Mutating a minibinder against a plant histidine-containing phosphotransfer protein

The target is a histidine-containing phosphotransfer protein from Mesangiospermae.

Target sequence: MALAALKAQLKGFVQSLIDEGILDRQFYQVQALQDTNNPRFVVEVITMFFNGSRVTLIELTKYLDQHSVNYGKVNDYVHQLKGSCLSIGAHRMKLACLDLRHACDGNHKEGQGQEMRSIQWSLSASIEDLLGLIKWCLLALNRIKHEYYHLQSKLETVVQVSVGHIWRRESFPMRPGNNGSRASVILHLPPGLSIEFL

Starting binder: DDDDDDEILDIALEYLEAFGNFYNSTMSVVKSVLQEIKDDDDEDALEEAVEYASTVDHVLDKMFQLALKKIEDEEDDEEERRRR

Predicted complex (target, then binder):
Amino acid sequence: MALAALKAQLKGFVQSLIDEGILDRQFYQVQALQDTNNPRFVVEVITMFFNGSRVTLIELTKYLDQHSVNYGKVNDYVHQLKGSCLSIGAHRMKLACLDLRHACDGNHKEGQGQEMRSIQWSLSASIEDLLGLIKWCLLALNRIKHEYYHLQSKLETVVQVSVGHIWRRESFPMRPGNNGSRASVILHLPPGLSIEFL
Amino acid sequence: DDDDDDEILDIALEYLEAFGNFYNSTMSVVKSVLQEIKDDDDEDALEEAVEYASTVDHVLDKMFQLALKKIEDEEDDEEERRRR
């Protein structure tokens, strides 16, 4: 496939992801940073985003699985994940992060005027109401995981096209990997973009 | 007009905070990987991880400059609206 046709195909595919709301226009800004001095920039950003997001989702899952959920820690991790989504233009995943943040705010009530309402909520809350709030958090986390996998599947095409383009143009010594190493899996986009949640 | 200045400041804080969160997320992975390699004493994986860390430094610098550019663009857009 000719290089120009490949670039046009990639451009059209990214536009379709933006039209669908999976990405937003911030992703174009990330693409614009790729140049002859940084020919792998987009692939590197995507790799770093998914590696960091995977670690954060593991922590979120761990904290929400505890008997006594530390909503402060959950909020810290989801805030970090939302910021990463905003930085690369992962729009739909960002919206899912906001859902979890809103669910966490429902479990953590603060402020003096809000303090009176929070006390009233606590006094009127039943075990069923508290379980409903926890279920809402777990549903929101599952939404984030869904959007993570959905985005990863879509961006696999971007990575595959970009890697193929880069590999054909770069002939530099890549050490043949011993692919059994856990560290090697973490540092590289896995084949088929399968990333395990532990 | 004071409300416009507050809005620009809020947007600036959002972009800078988002970059900081991306930075922290990325560095957490680097630290994790380097610790696993140290525990396993895998010299080949260590060379690869050091190269990854160098790449991370380059990427983060460009992402920071992008965050600053977004703030500058918001300021320019506000100036244009005021002139109109």

Every structure and every effect on binding described here comes from computation rather than measurement.

The first variant puts A18F and I37T into the starting binder, our initial template. Both sit in helix 1, where A18 lies against target G83 and L86 and makes a backbone hydrogen bond to S87, while I37 touches target A183. The pair is predicted to be very damaging. No reliable binding mode emerges. Phenylalanine may be too large to fit so near the target helix, though I37T could share the blame.

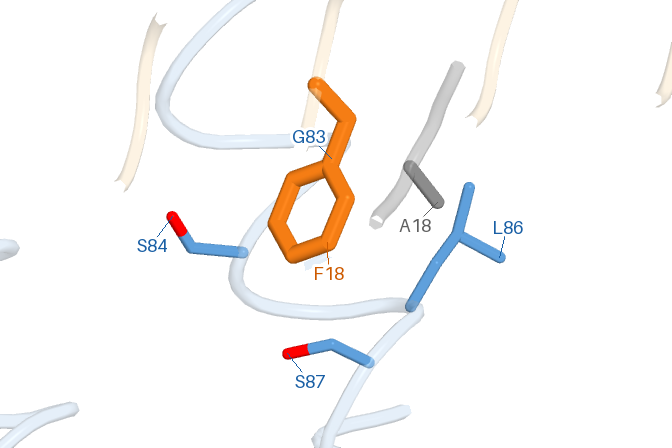
A18F near target G83, L86 and S87, with the old side chain in gray, the new one in orange and target residues in blue. The close-ups each come from a single predicted structure, whose polar contacts are dashed; the text counts only contacts that most of the models share.

T26Y replaces a helix 1 threonine that rests on target M48. The calculation strongly disfavors it. The binder cannot be placed with confidence, which suggests there is no room for a ring here.

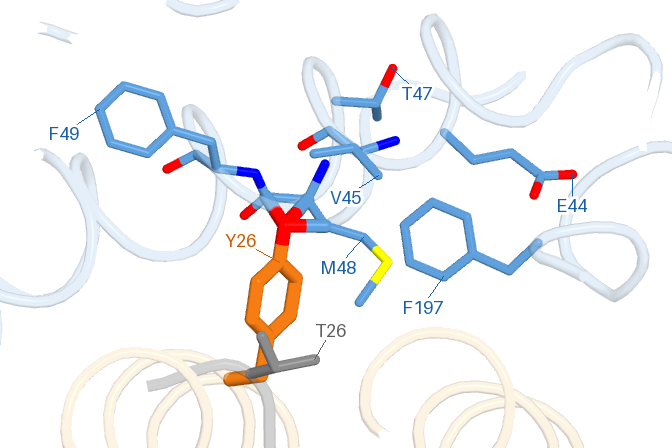
T26Y beside target V45, M48 and F49.

S25G removes a helix 1 side chain that hydrogen bonds to the backbone of target G52 and leans on Q80. This is predicted to impair binding. Glycine only grazes those residues, so the missing hydroxyl and packing probably account for the cost.

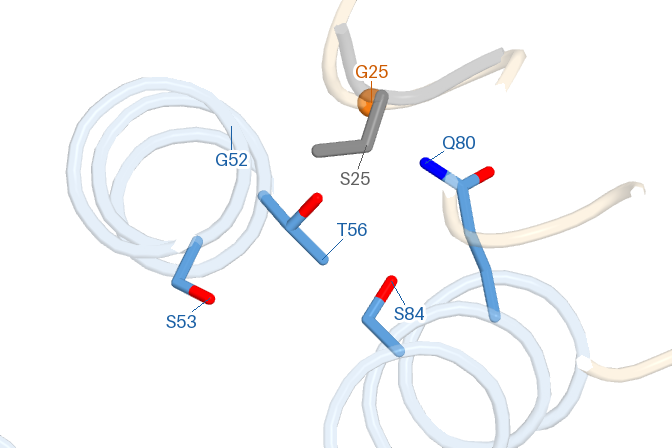
S25G with target G52, T56 and Q80.

D44Q and K62W come together in helix 2. D44 hardly reaches target R175, whereas K62 lies along target L33, N38 and F41. The result is computed to be highly unfavorable. With no dependable model of the complex, crowding by tryptophan is my guess, but the two mutations are not separated.

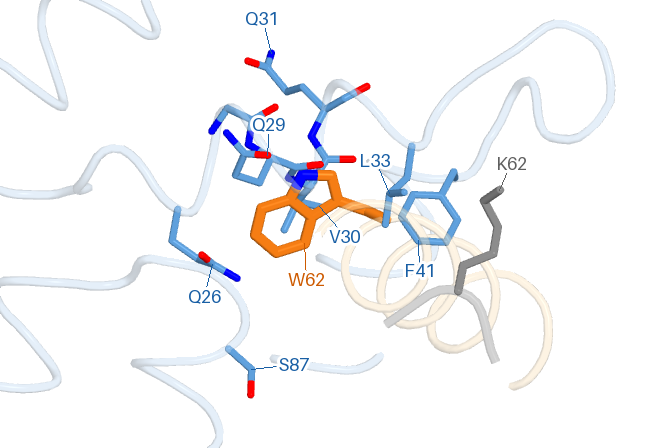
K62W laid onto the template's pose, among target Q29, V30, L33 and F41.

Another variant pairs S25Y, at the serine bonded to target G52, with M63Y, at a helix 2 methionine nestled among target V30, F41 and S87. It is predicted to be very harmful. The binding mode is again uncertain, and either tyrosine might be wedging the surfaces apart.

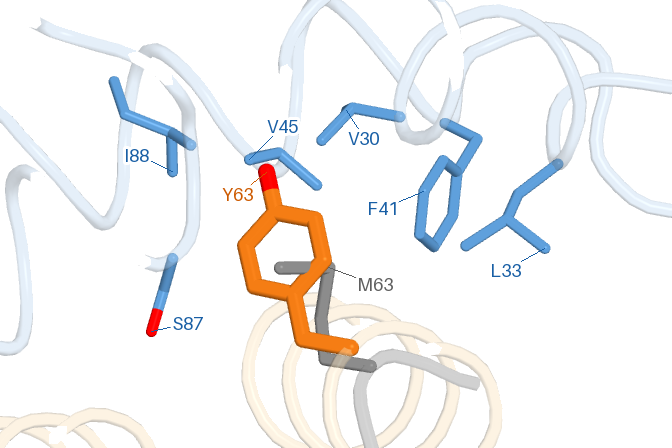
M63Y superimposed on the template's pose, with target V30, F41 and S87.

A18G trims away the methyl group that faces target G83 and L86. The change is computed to be favorable, and this variant becomes the template. G18 keeps the backbone hydrogen bond to target S87, binder F19 adds another, and binder Y15 reaches target Q26, although binder S25 and V33 lose their packing on target Q80 and I186, respectively. Glycine usually costs helix stability, but here it seems to allow a closer approach, which also fits the result with phenylalanine.

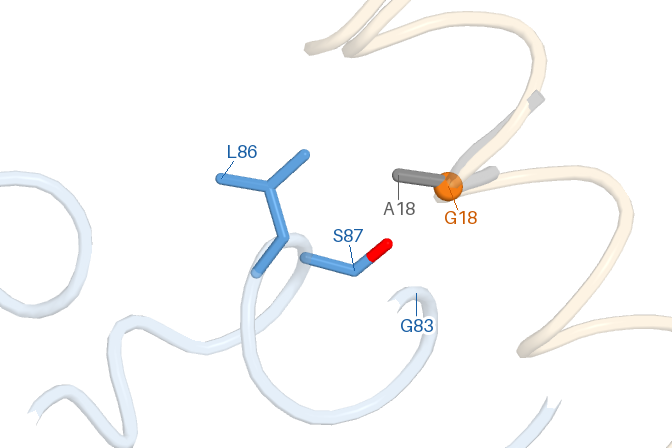
A18G opposite target G83, L86 and S87.

E36D shortens a helix 1 glutamate that has no lasting contact with the target. It is predicted to be harmless but brings no gain, so the template stays. Aspartate keeps the charge and likewise finds no steady partner.

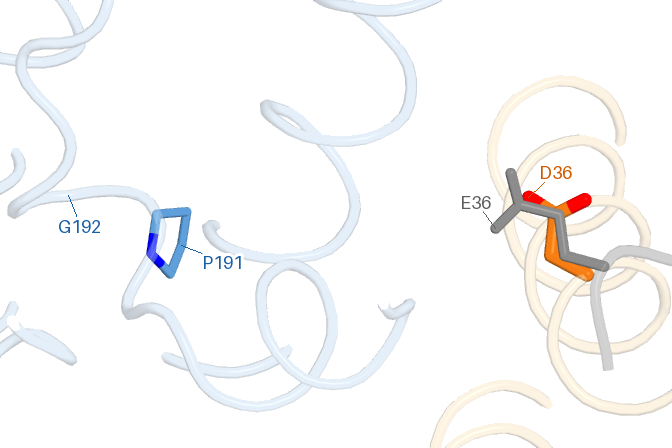
E36D near target P191 and G192.

V29I adds a carbon to a helix 1 valine that touches target N51. Binding is predicted to be severely impaired. Isoleucine reaches target G52 and V55 as well, but binder S25 loses its hydrogen bond to G52, and binder Y15 and K62 come off target Q26 and L33. The extra bulk apparently displaces more useful interactions than it creates.

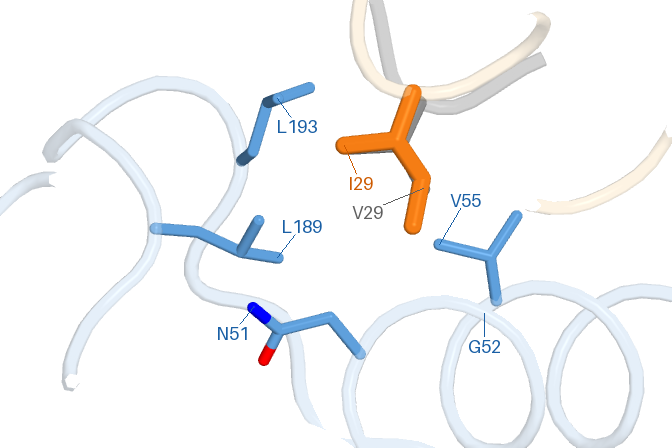
V29I against target N51, G52 and V55.

Next, N21D in helix 1 is combined with H58Y in helix 2. N21 hydrogen bonds to the backbone of target H79 and touches Q80 and G83, while H58 contacts and hydrogen bonds to target N38. The calculation favors the pair, and both mutations enter the template. D21 and Y58 keep the packing but lose those hydrogen bonds, and Y58 also reaches target F41. Elsewhere, binder V29 and Y52 pick up target V55 and L187, and binder K62 leaves target L33. Aromatic packing on F41 is a plausible source of the gain, though neither mutation is tested alone.

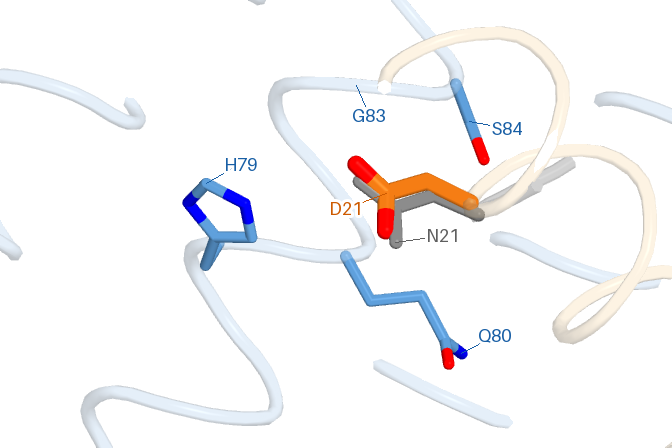
N21D alongside target H79, Q80 and G83.

D21S swaps that aspartate, lying on target Q80 and G83, for a smaller, uncharged residue. The effect is computed to be neutral, and D21 stays. Serine keeps both contacts, and binder residues 21 and 22 gain backbone hydrogen bonds to target S84, while binder E17 and S25 lose their bonds to target H79 and G52. The gains and losses may simply cancel.

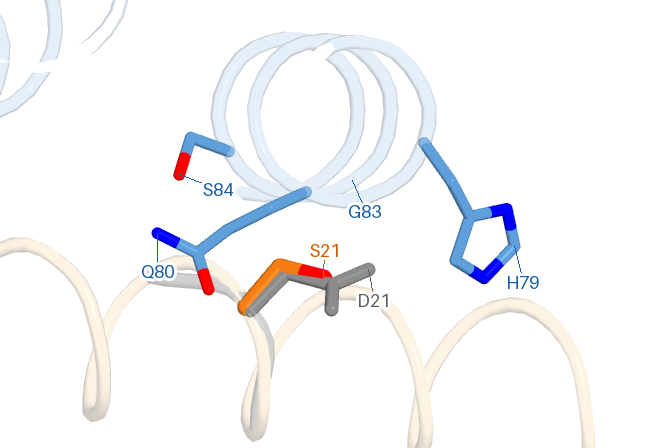
D21S with target Q80, G83 and S84.

E17P replaces the helix 1 glutamate that hydrogen bonds to target H79 in the template. This one is predicted to be highly damaging. Proline makes no stable contact, the binder shifts, and binder E14 loses target L86. Since the H79 bond disappears without net cost in the D21S variant, distortion of the helix by proline is the likelier cause.

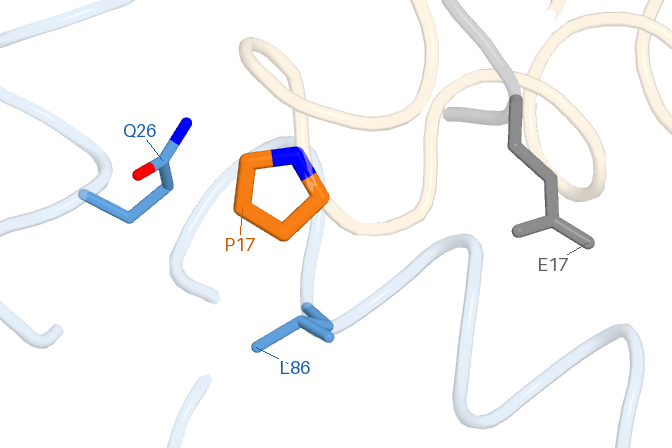
E17P near target Q26 and L86, with the old binder laid onto the new pose.

E36A removes a glutamate that now just brushes target P191. It is predicted to be tolerated, with no real change, and is not kept. Alanine has no steady contact, suggesting that the charge here matters little.

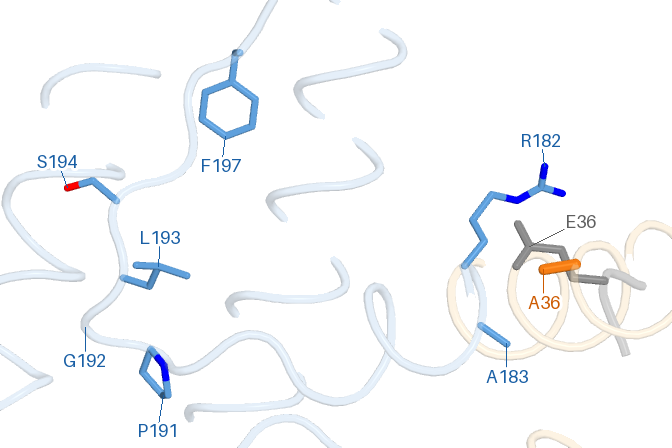
E36A near target R182, P191 and L193.

E14S shortens a helix 1 residue resting on target L86. The calculation is essentially indifferent, and the template is unchanged. Serine scarcely reaches L86, so that contact probably contributes little.

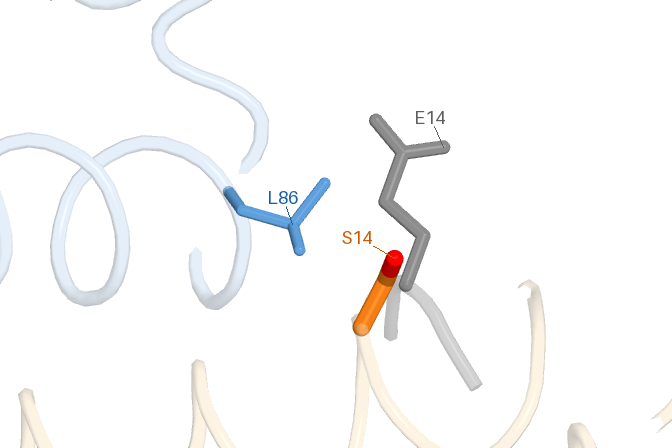
E14S beside target L86.

L66Y changes a helix 2 leucine that fits against target Q29, V30 and L33. It is heavily disfavored by the calculation. Tyrosine stays on Q29 and L33 and adds a hydrogen bond to Q29, but both it and binder M63 lose V30, and contacts rearrange as far away as binder Y52. The new bond seems a poor trade for snug aliphatic packing.

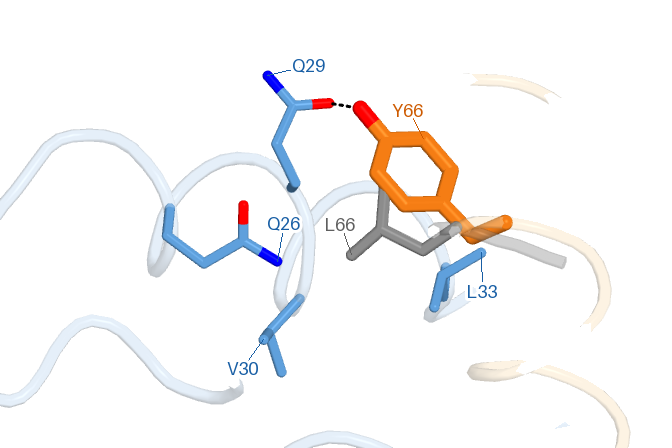
L66Y among target Q29, V30 and L33.

S32L in helix 1 comes with Y52E in helix 2. S32 has no consistent partner, and Y52 leans on target L187. Together they are predicted to improve binding, and both join the template. L32 packs against target V55 and L193, while E52 hydrogen bonds to target S184 and the backbone of V185 and I186. Binder D21 and F22 also gain backbone bonds to target S84, though binder V29 and V56 lose target V55 and M48. Leucine suits a hydrophobic patch and a carboxylate suits a loop's exposed amides, so either or both could be responsible.

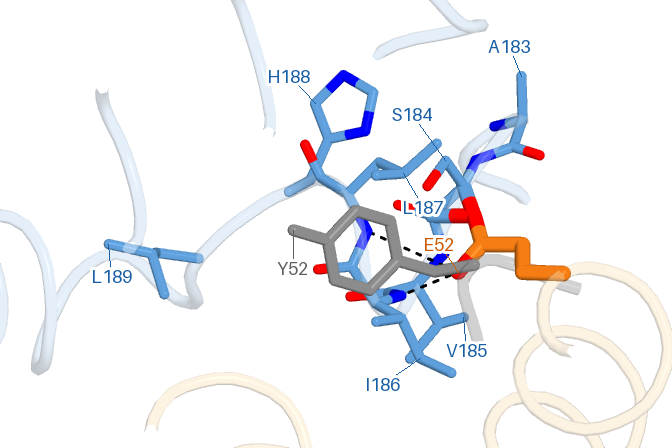
Y52E next to target S184, V185, I186 and L187.

E78A and R81I alter the far end of helix 2, where neither residue engages the target. They are predicted to make little difference and are not adopted. The replacements also lack steady contacts, presumably because they are too far from the interface.

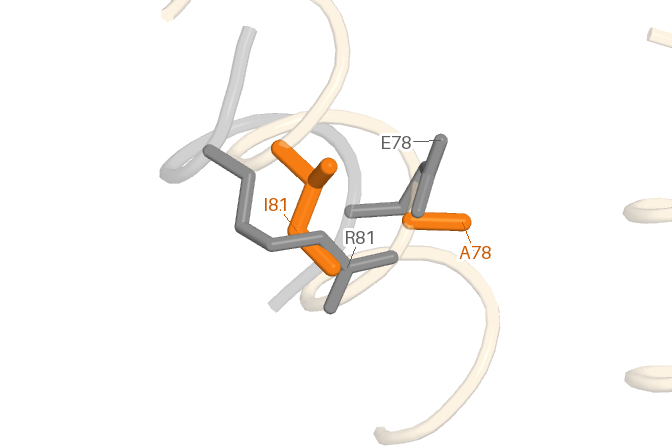
E78A and R81I, with no target residue close enough to draw.

V33R and T55R put an arginine on each helix, where V33 touches target V185 and I186, and T55 touches target E44. The combination is computed to be about neutral, so the template stands. R55 forms a salt bridge with E44, while R33 only skims target S184 through I186. The salt bridge may offset the lost hydrophobic packing, or neither change may matter much.

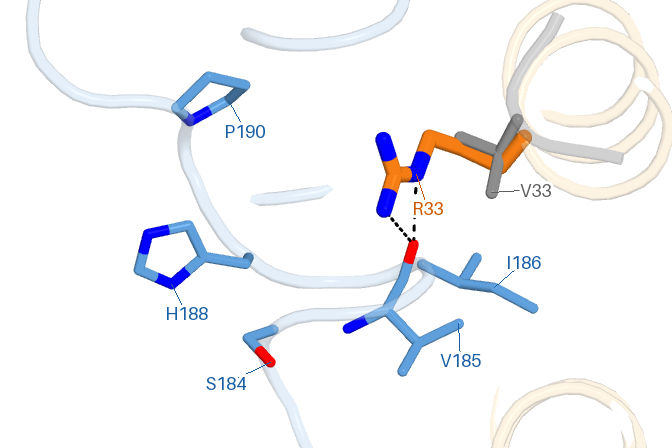
V33R by target S184, V185 and I186.

The best design overall carries A18G, N21D, S32L, Y52E and H58Y. It is predicted to bind far better than the starting binder, and its interface is modelled with confidence.

Final binder: DDDDDDEILDIALEYLEGFGDFYNSTMSVVKLVLQEIKDDDDEDALEEAVEEASTVDYVLDKMFQLALKKIEDEEDDEEERRRR

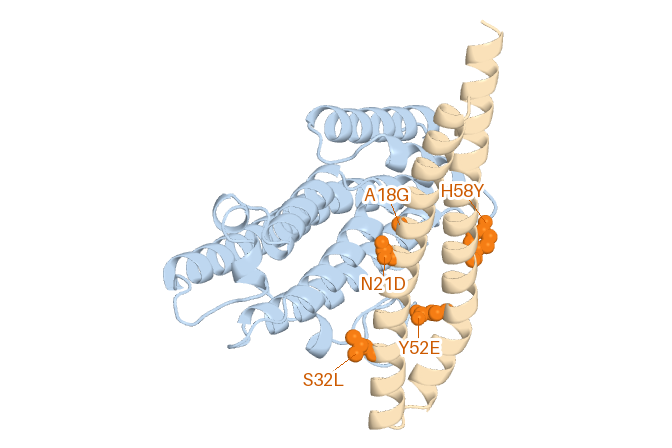
The final complex, with the target in pale blue, the binder in pale orange and side chains that differ from the start as orange spheres.

For this target, the predictions favor an unbroken helix 1 lying close to target G83 through S87. On the binder, that means glycine at 18, a small polar residue such as aspartate or serine at 21, serine at 25 to reach the backbone of target G52, and compact threonine and valine at 26 and 29. Binder F22 sits against target M48, F49 and I88, and binder V59 against target F41, V45 and M48, although neither position is tested.

Along helix 2, the favored design has methionine at 63 and leucine at 66 around target V30, and tyrosine at 58 on target F41. It also pairs leucine at 32 of helix 1, against target V55 and L193, with glutamate at 52, facing the target loop from S184 to I186. The support for binder positions 32, 52, 58 and 63 comes from double mutations. Binder positions 14, 36, 78 and 81 look permissive.

The predictions argue against proline at binder position 17, glycine at 25, isoleucine at 29 and tyrosine at 26 or 66. Large aromatics at 18, 25, 62 and 63 are suspect too, on the evidence of paired mutations. Where the fit is already close, the calculation generally prefers preserving it to adding bulk for an extra contact.